Q: What surface of the target does this minibinder cover?

A: It lies across several strands and neighboring loops of IalB, an invasion protein from Aureimonas, mainly using its fourth helix. Every structure and binding effect described here is calculated, not measured.

Q: The target sequence is: MTRFPCRTVITLLVLCGVPQLSQAQVWKAEGQGAATSAGFSQKGRLAGLVFRCTQPGRVRLLLSGDGTRFSDERPRTLVLSVDGLAERTTVTAEAEPNGKGASRFAREDTLAQADALLTLLSKGREVEVSGPSGMFRLPLKGSGAAIARLRAGCGG

The starting design is: SIVIALIRFIFNSNLSADTRFAILLIILEILLDMAKNNPKFYRKLQRLQDELRRAIDGGGDGEDIIDIINEVLFVYRYFRRDQERQEQQ

Folding the sequences together gives this model.
């Protein structure tokens, strides 16, 4: 008795597999030249941890918050760890656009000042992000290519 | 490592501020003992311990302790990397 409709099973498996695989969390680069951004992407948007070129040779790090508001702009510690190697920097809270007063965290650097962070994030499988809103992990799939695009575009 | 596990526990648990301070003080005592023969790291850890004690005395919680936890995490990571390089020599 072969009443198992092959089309229905294949369609279900294909839909479950393909959307999950093709929509996996990956790093992407967007834009060109001095308008290049590179970062973690979720639902087709750069989010979580993003580097945006603001002018030739300068990048802005953007770190998502947890939906809460931070009351001041004092420097706050950010630690990024990949495979036990860590880099430390500082970020300041600012209002998240369309975030209803919730904070995100930012730092602006030259590409040279950001080089250690970008190099750390270019390799490995996962980054542990420990910042003002706590600790979380992001996969690094695609980060090497995305960061290379940022360096090439933003570096001139 | 027990240090990383304790740091993750502080971040992932619903703890009172006093409990978080107490655990972080324990972490710092462990690290100070580990670094007792390394004056550079020992001095960094003493400054963080002093900062934590000031936060406790000021009745601080929340944002101040998060920054101290992250500074301790970095110092630990850096110390372990430095040890691994010396052991390869």
């Amino acid at each position: 008795m072969t009443r198992f409709p092959c089309r229905t099973v294949i369609t279900l498996l294909v839909l479950c597999g393909v959307p999950q695989l093709s929509q996996a969390q990956v790093w992407k680069a967007e834009g060109q030249g001095a308008a290049t951004s590179a970062g973690f992407s979720q639902k087709g948007r750069l989010a979580g941890l993003v580097f945006r070129c603001t002018q030739p040779g300068r990048v802005r790090l953007l770190l998502s918050g947890d939906g809460t508001r931070f009351s001041d702009e004092r420097p706050r510690t950010l630690v990024l760890s990949v495979d036990g190697l860590a880099e430390r920097t500082t970020v300041t809270a600012e209002a998240e656009p369309n975030g209803k007063g919730a904070s995100r965290f930012a730092r602006e650097d030259t590409l040279a000042q950001a080089d250690a962070l970008l190099t750390l994030l270019s390799k490995g499988r996962e980054v542990e992000v420990s910042g003002p809103s706590g600790m979380f992990r992001l996969p690094l799939k695609g980060s090497g290519a995305a960061i290379a695009r940022l360096r090439a575009g933003c570096g001139g | 490592s027990i240090v990383i596990a304790l740091i993750r526990f502080i971040f992932n648990s619903n703890l009172s501020a006093d409990t978080r301070f107490a655990i972080l003080l324990i972490i710092l005592e462990i690290l100070l003992d580990m670094a007792k023969n390394n004056p550079k790291f020992y001095r960094k850890l003493q400054r963080l311990q002093d900062e934590l004690r000031r936060a406790i005395d000021g009745g601080g919680d929340g944002e101040d302790i998060i920054d101290i936890i992250n500074e301790v995490l970095f110092v630990y990571r850096y110390f372990r990397r430095d040890q691994e390089r010396q052991e390869q020599q």

Mutated residues are the binder's, and their partners are the target's unless marked otherwise. What about Glu63 to Gln, Asn70 to Leu and Arg77 to Tyr? Glu63 and Arg77 form salt bridges with Arg76 and Glu128, while Asn70 hydrogen-bonds to Ser130 and the Gly131 backbone.

A: Predicted affinity is far lower. Both bridges become hydrogen bonds, and Leu70 keeps only nonpolar contact. Losing those polar interactions probably costs the most, though no single mutation can be blamed.

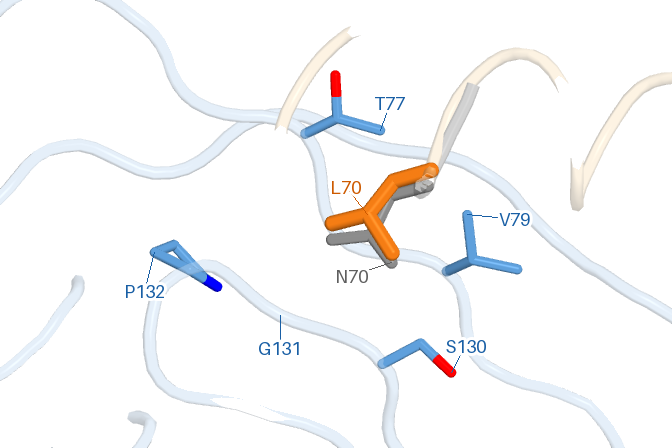
Asn70 to Leu near Thr77, Ser130 and Gly131, with the old side chain gray, the new one orange and target residues blue. In every panel, a dashed line is a polar contact in that particular model; only those that persist from model to model count as bonds in the text.

Q: And Glu63 to Lys, Glu71 to Tyr and Phe74 to Asn? The glutamates pair with Arg76 and Arg88, and Phe74 rests on Val79, Ala86, Glu87 and Arg88.

A: Computed binding drops sharply, and no reliable arrangement emerges. Plausibly, lysine repels Arg76, tyrosine forfeits a charge pair, and asparagine cannot replace the ring's broad contact.

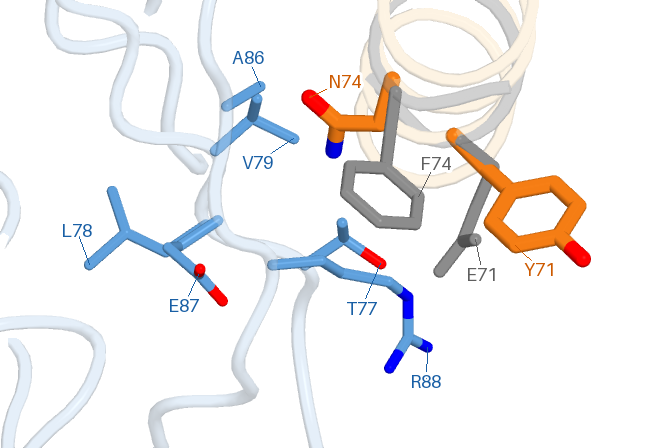
Phe74 to Asn and Glu71 to Tyr, overlaid on the earlier pose near Thr77, Val79 and Arg88.

Q: Take Arg8 to Leu, Leu73 to Met and Phe74 to Arg. Arg8 pairs with Glu128, and the other two touch Val79.

A: This mutant is much less likely to bind, by the model, and its placement is uncertain. A salt bridge is removed, and arginine may sit poorly beside the target's positive Arg88.

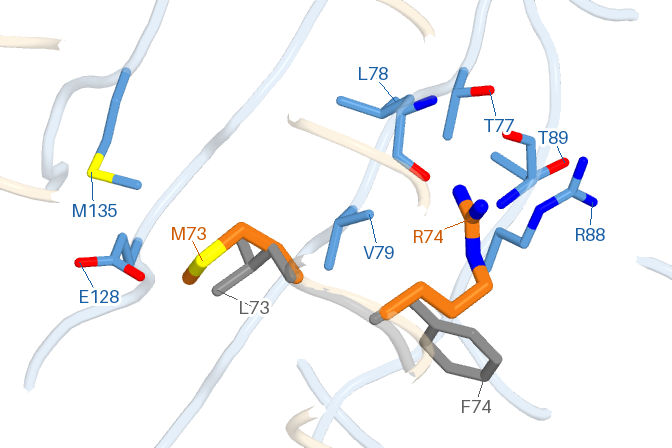
Phe74 to Arg and Leu73 to Met, overlaid on the earlier pose near Val79 and Arg88.

Q: What happens with Asp64 to Glu and Arg81 to Ala? Asp64 pairs with the target's Arg74, and Arg81 leans on Leu85.

A: The modelled interaction gets stronger, and this becomes the working design. Both new side chains only graze their partners, so the contacts don't explain the gain.

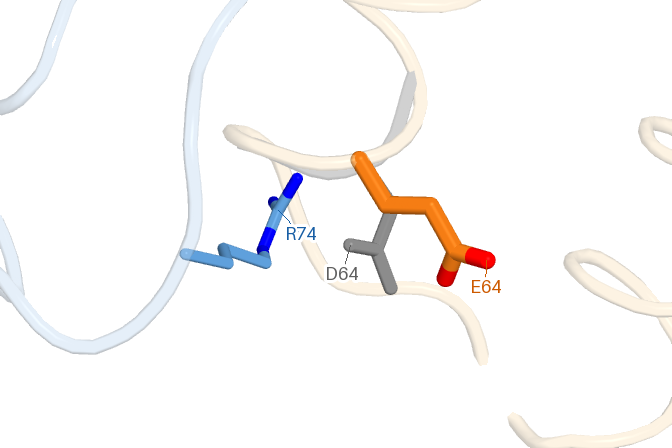
Asp64 to Glu beside the target's Arg74.

Q: Consider Phe11 to Leu, Glu63 to Leu and Asp67 to Asn. Phe11 covers Gly134 and Met135, while the acids pair with Arg76 and Arg74, respectively.

A: The combination is predicted to weaken binding greatly. Leu11 keeps Met135, Leu63 touches Phe70 and Arg76, and Asn67 hydrogen-bonds to Thr77. Removing two negative charges beside the target's arginines is a likely cause.

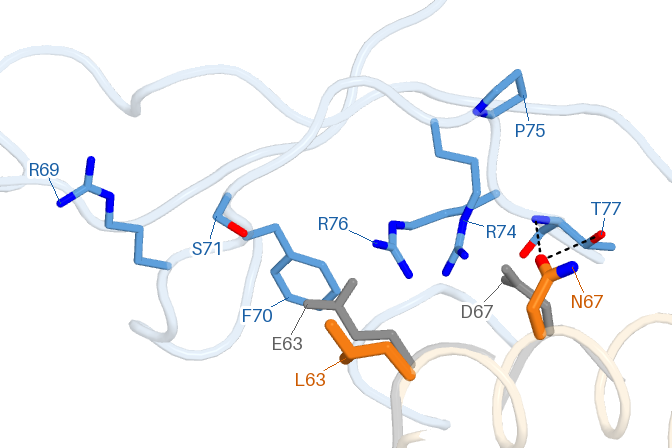
Glu63 to Leu and Asp67 to Asn near the target's Phe70, Arg74, Arg76 and Thr77.

Q: How about Ile66 to Gln and Leu73 to Tyr, where the old residues touch Pro132 and Val79?

A: Computed binding goes down. Gln66 keeps Pro132, while Tyr73 adds Ser81, Ser130, Met135 and a hydrogen bond to Glu128. Those extra contacts leave the decline unexplained.

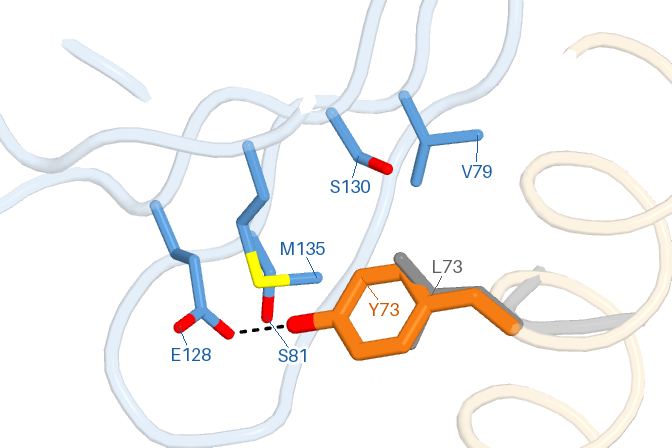
Leu73 to Tyr among the target's Val79, Ser81, Glu128, Ser130 and Met135.

Q: Suppose Ile66 to Gln comes with Phe11 to Ser and Glu87 to Ala. Ile66 touches Pro132, Phe11 covers Gly134 and Met135, and the binder's Glu87 has no lasting partner.

A: Predicted affinity is higher, so all three enter the working design. Ser11 hardly reaches the target, Ala87 stays clear, and Gln66 spans Pro132 and Gly134. The binder's Asn70 trades its Ser130 hydrogen bond for one to the Thr77 backbone. Removing the ring may let the helices settle differently, but the credit cannot be divided.

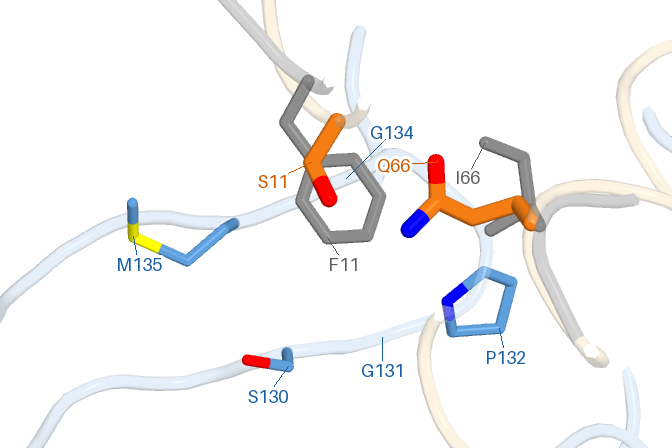
Ile66 to Gln and Phe11 to Ser near Pro132, Gly134 and Met135.

Q: What does Leu73 to Tyr do now, alongside Asp33 to Glu? Leu73 touches Val79, and Asp33 has no regular contact.

A: Predicted affinity is about the same, and the working design stays. Glu33 remains off the interface. Tyr73 again spreads out and bonds to Glu128, but the binder's Glu71 stops packing against Arg88, perhaps offsetting the gain.

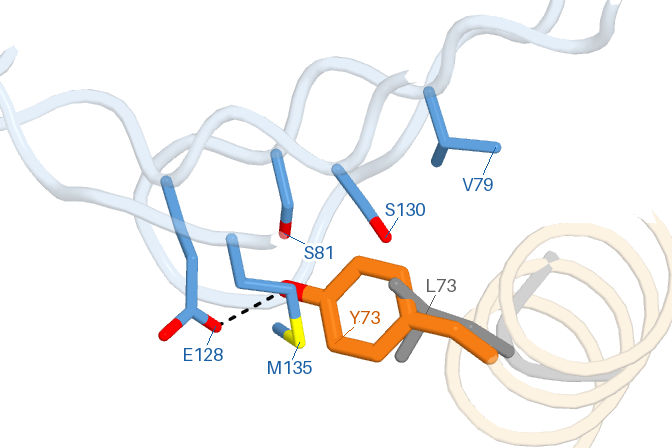
Leu73 to Tyr near Val79, Glu128 and Met135.

Q: And Leu73 to Tyr with Asp61 to Thr? Leu73 still meets Val79, while Asp61 sits in a loop without a steady partner.

A: Computed binding is essentially unchanged, so neither is kept. Thr61 finds no partner, and tyrosine makes the same trade. There seems to be room for a ring here, but no evident reward.

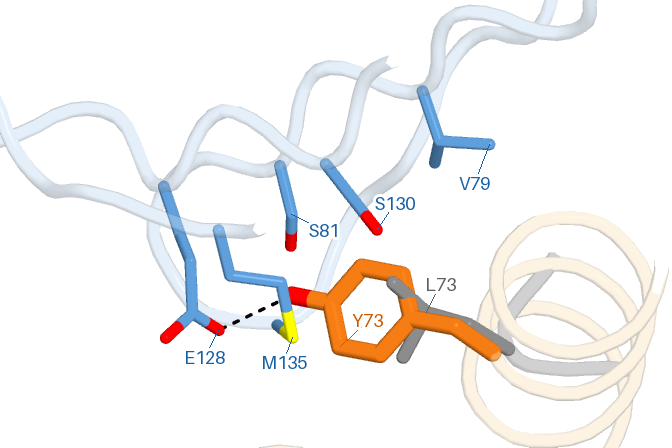
Leu73 to Tyr beside the target's Val79, Ser81 and Glu128.

Q: What about Glu63 to Leu and Asn70 to Asp? Glu63 touches Phe70 and pairs with Arg76, and Asn70 bonds to the backbones of Thr77 and Gly131.

A: The modelled interaction gets much weaker. Leu63 retains only Phe70. Asp70 bonds to Ser130 but loses both backbone bonds, probably because it cannot donate hydrogen bonds as asparagine's amide does.

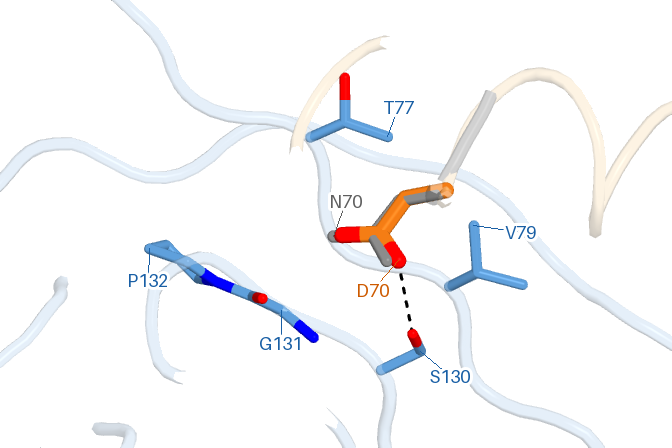
Asn70 to Asp near Thr77, Ser130 and Gly131.

Q: Take Glu71 to Ala and Arg77 to Gly. Glu71 bonds to Thr77 and pairs with Arg88, while Arg77 lies over Gly84 and Ala86 and pairs with Glu128.

A: Predicted affinity is far lower, with no trustworthy pose. Both salt bridges are necessarily gone, and glycine may also loosen the helix.

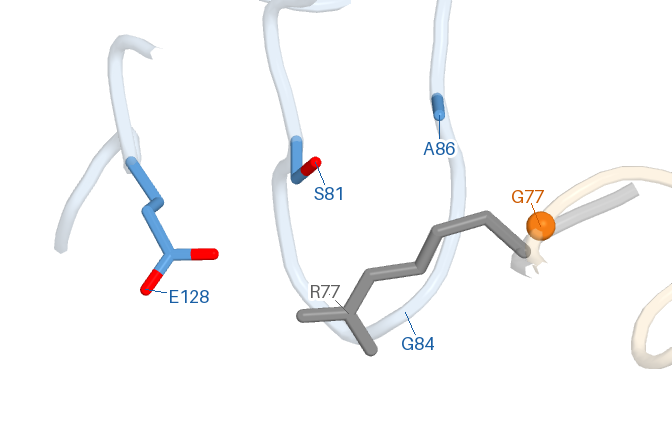
Arg77 to Gly, overlaid on the earlier pose near Gly84, Ala86 and Glu128.

Q: How do Glu63 to Gln, Gln66 to Arg and Asn70 to Leu fare? Glu63 pairs with Arg76, Gln66 touches Pro132 and Gly134, and Asn70 holds its two backbone bonds.

A: They are predicted to weaken binding greatly. Gln63 and Arg66 both bond to the Pro132 backbone, but this apparently cannot make up for the lost salt bridge and for leucine, whose side chain forms no hydrogen bonds.

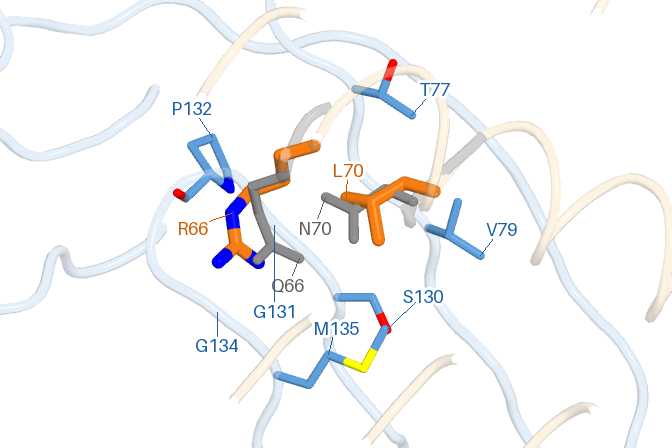
Asn70 to Leu and Gln66 to Arg near Thr77, Gly131 and Pro132.

Q: And Arg8 to Leu with Asn70 to Gln? Arg8 touches Met135 and pairs with Glu128, and Asn70 links Thr77 and Gly131.

A: Computed binding falls steeply. Leu8 keeps only Met135, and Gln70 touches Thr77 and Ser130 without the backbone bonds. Glutamine may be too long to position its amide, although the missing salt bridge could matter as much.

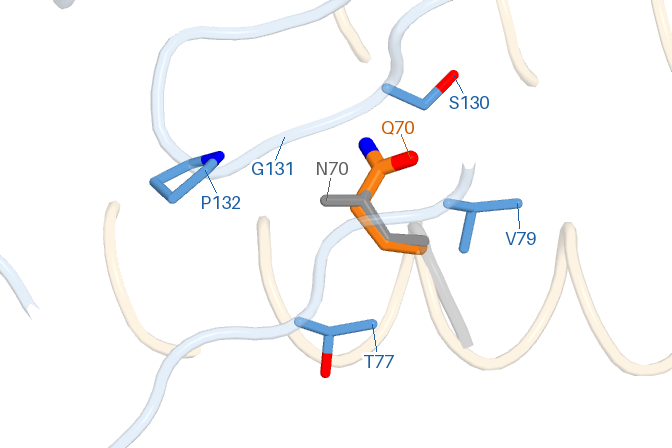
Asn70 to Gln near Thr77, Ser130 and Gly131.

Q: Consider Glu63 to Tyr and Asn70 to Ser, replacing the Arg76 salt bridge and the bonds to Thr77 and Gly131.

A: The modelled interaction is about as strong, and the working design stands. Tyr63 rests on Phe70 and bonds to Arg76 through its own backbone. Ser70 bonds to Ser130, including its backbone. A small residue that still bonds to target backbone may suffice, and the charge at 63 appears replaceable in this pairing.

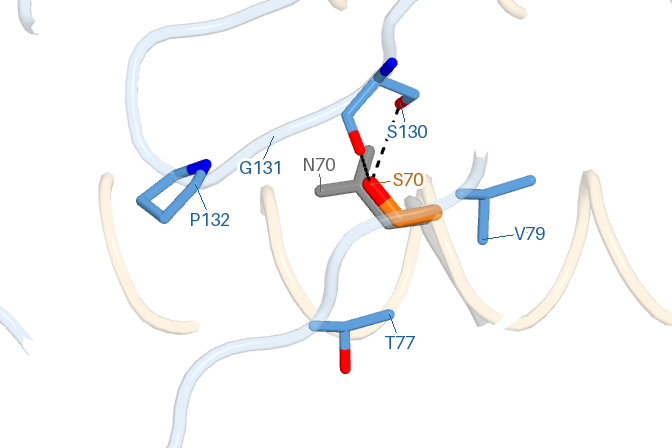
Asn70 to Ser near Thr77 and Ser130.

Q: What of Asn12 to Ser, Asn70 to Ala and Ala81 to Val? Asn12 bonds to the Met135 backbone, Asn70 to those of Thr77 and Gly131, and Ala81 grazes Leu85.

A: This mutant is far less likely to bind, by the model. The binder shifts: Ser12 loses contact, Ala70 touches only Thr77, and Val81 brushes Gly84 and Leu85. The backbone bonds probably helped hold it in register.

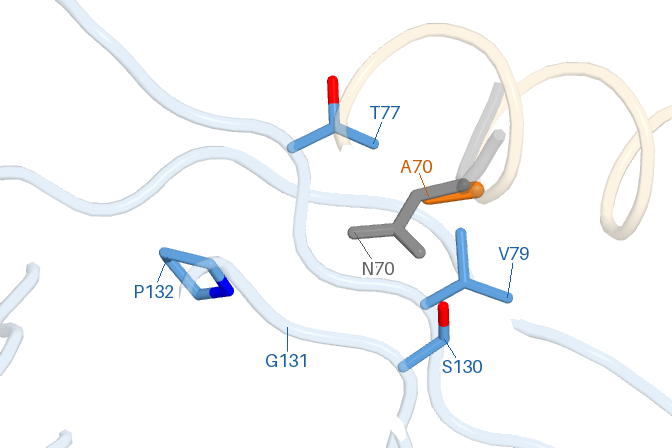
Asn70 to Ala near Thr77, Ser130 and Gly131.

Q: Suppose Asn12 to Gln, Leu73 to Ala and Phe74 to Gln. Asn12 bonds to Met135, Leu73 touches Val79, and Phe74 covers Val79 and Ala86 through Arg88.

A: Predicted affinity is much lower, and the binder has no dependable placement. Stripping both hydrophobic side chains from Val79 is a plausible cause.

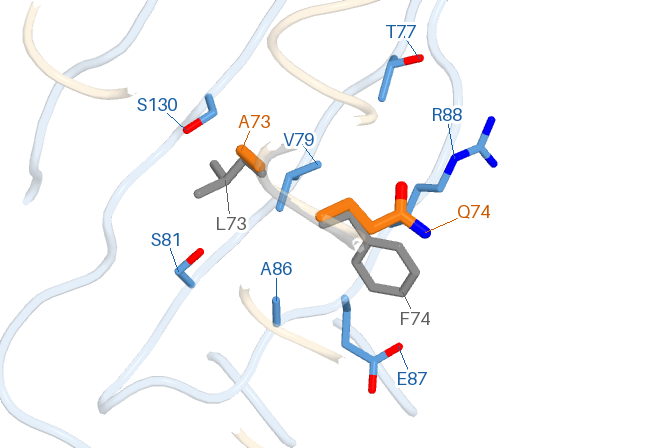
Phe74 to Gln and Leu73 to Ala, overlaid on the earlier pose near Val79, Ala86 and Arg88.

Q: And Gln66 to Ile, Leu73 to Lys and Phe74 to Leu? Gln66 touches Pro132 and Gly134, and the other two share Val79.

A: Computed binding goes far down, without a convincing pose. Lysine may put a charge on the nonpolar patch, and leucine may cover it less well than a ring.

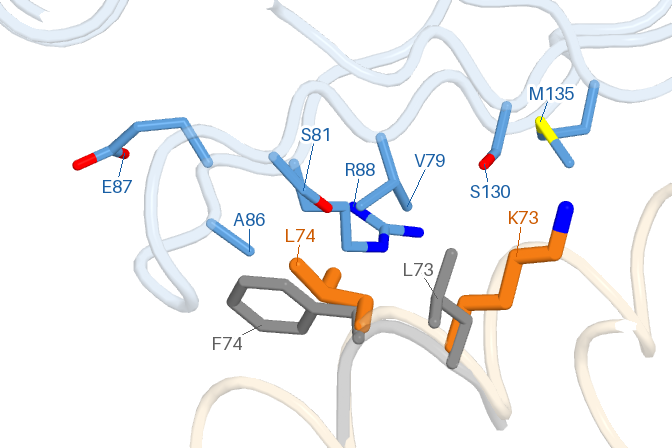
Phe74 to Leu and Leu73 to Lys, overlaid on the earlier pose near Val79, Ala86 and Arg88.

Q: Which design comes out best overall?

A: The one carrying Phe11 to Ser, Asp64 to Glu, Ile66 to Gln, Arg81 to Ala and Glu87 to Ala. Its predicted affinity is higher than the start's, and its interface is confidently modelled.

Its sequence is: SIVIALIRFISNSNLSADTRFAILLIILEILLDMAKNNPKFYRKLQRLQDELRRAIDGGGDGEEIQDIINEVLFVYRYFRADQERQAQQ

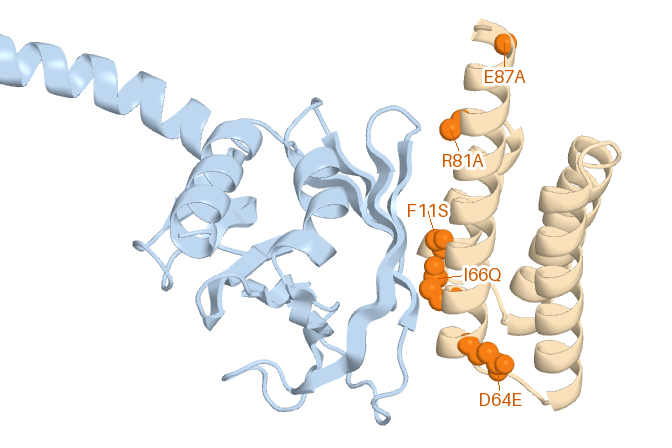
The final complex, with the target pale blue, the binder pale orange and side chains that differ from the start as orange spheres.

Q: What does this target want from a binder?

A: Mutations always come in groups here, so lessons about single positions are inferences. The predictions favor a hydrophobic center over the target's Val79, made of the binder's Phe74 and Leu73, with tyrosine tolerated at 73 in the best design.

Around it, they favor complementary charges: the binder's Glu71 facing Arg88, Arg8 and Arg77 facing Glu128, and acids at 63 and 67 near Arg76. Binder position 70 suits a compact side chain that hydrogen-bonds to target backbone, either asparagine or, alongside Tyr63, serine. The binder's Asn12 and Gln66 hold the edge around Met135 and Pro132, while positions 11 and 81 can be small.

The predictions argue against replacing Phe74, putting nonpolar, acidic or longer side chains at 70, and removing several salt bridges at once.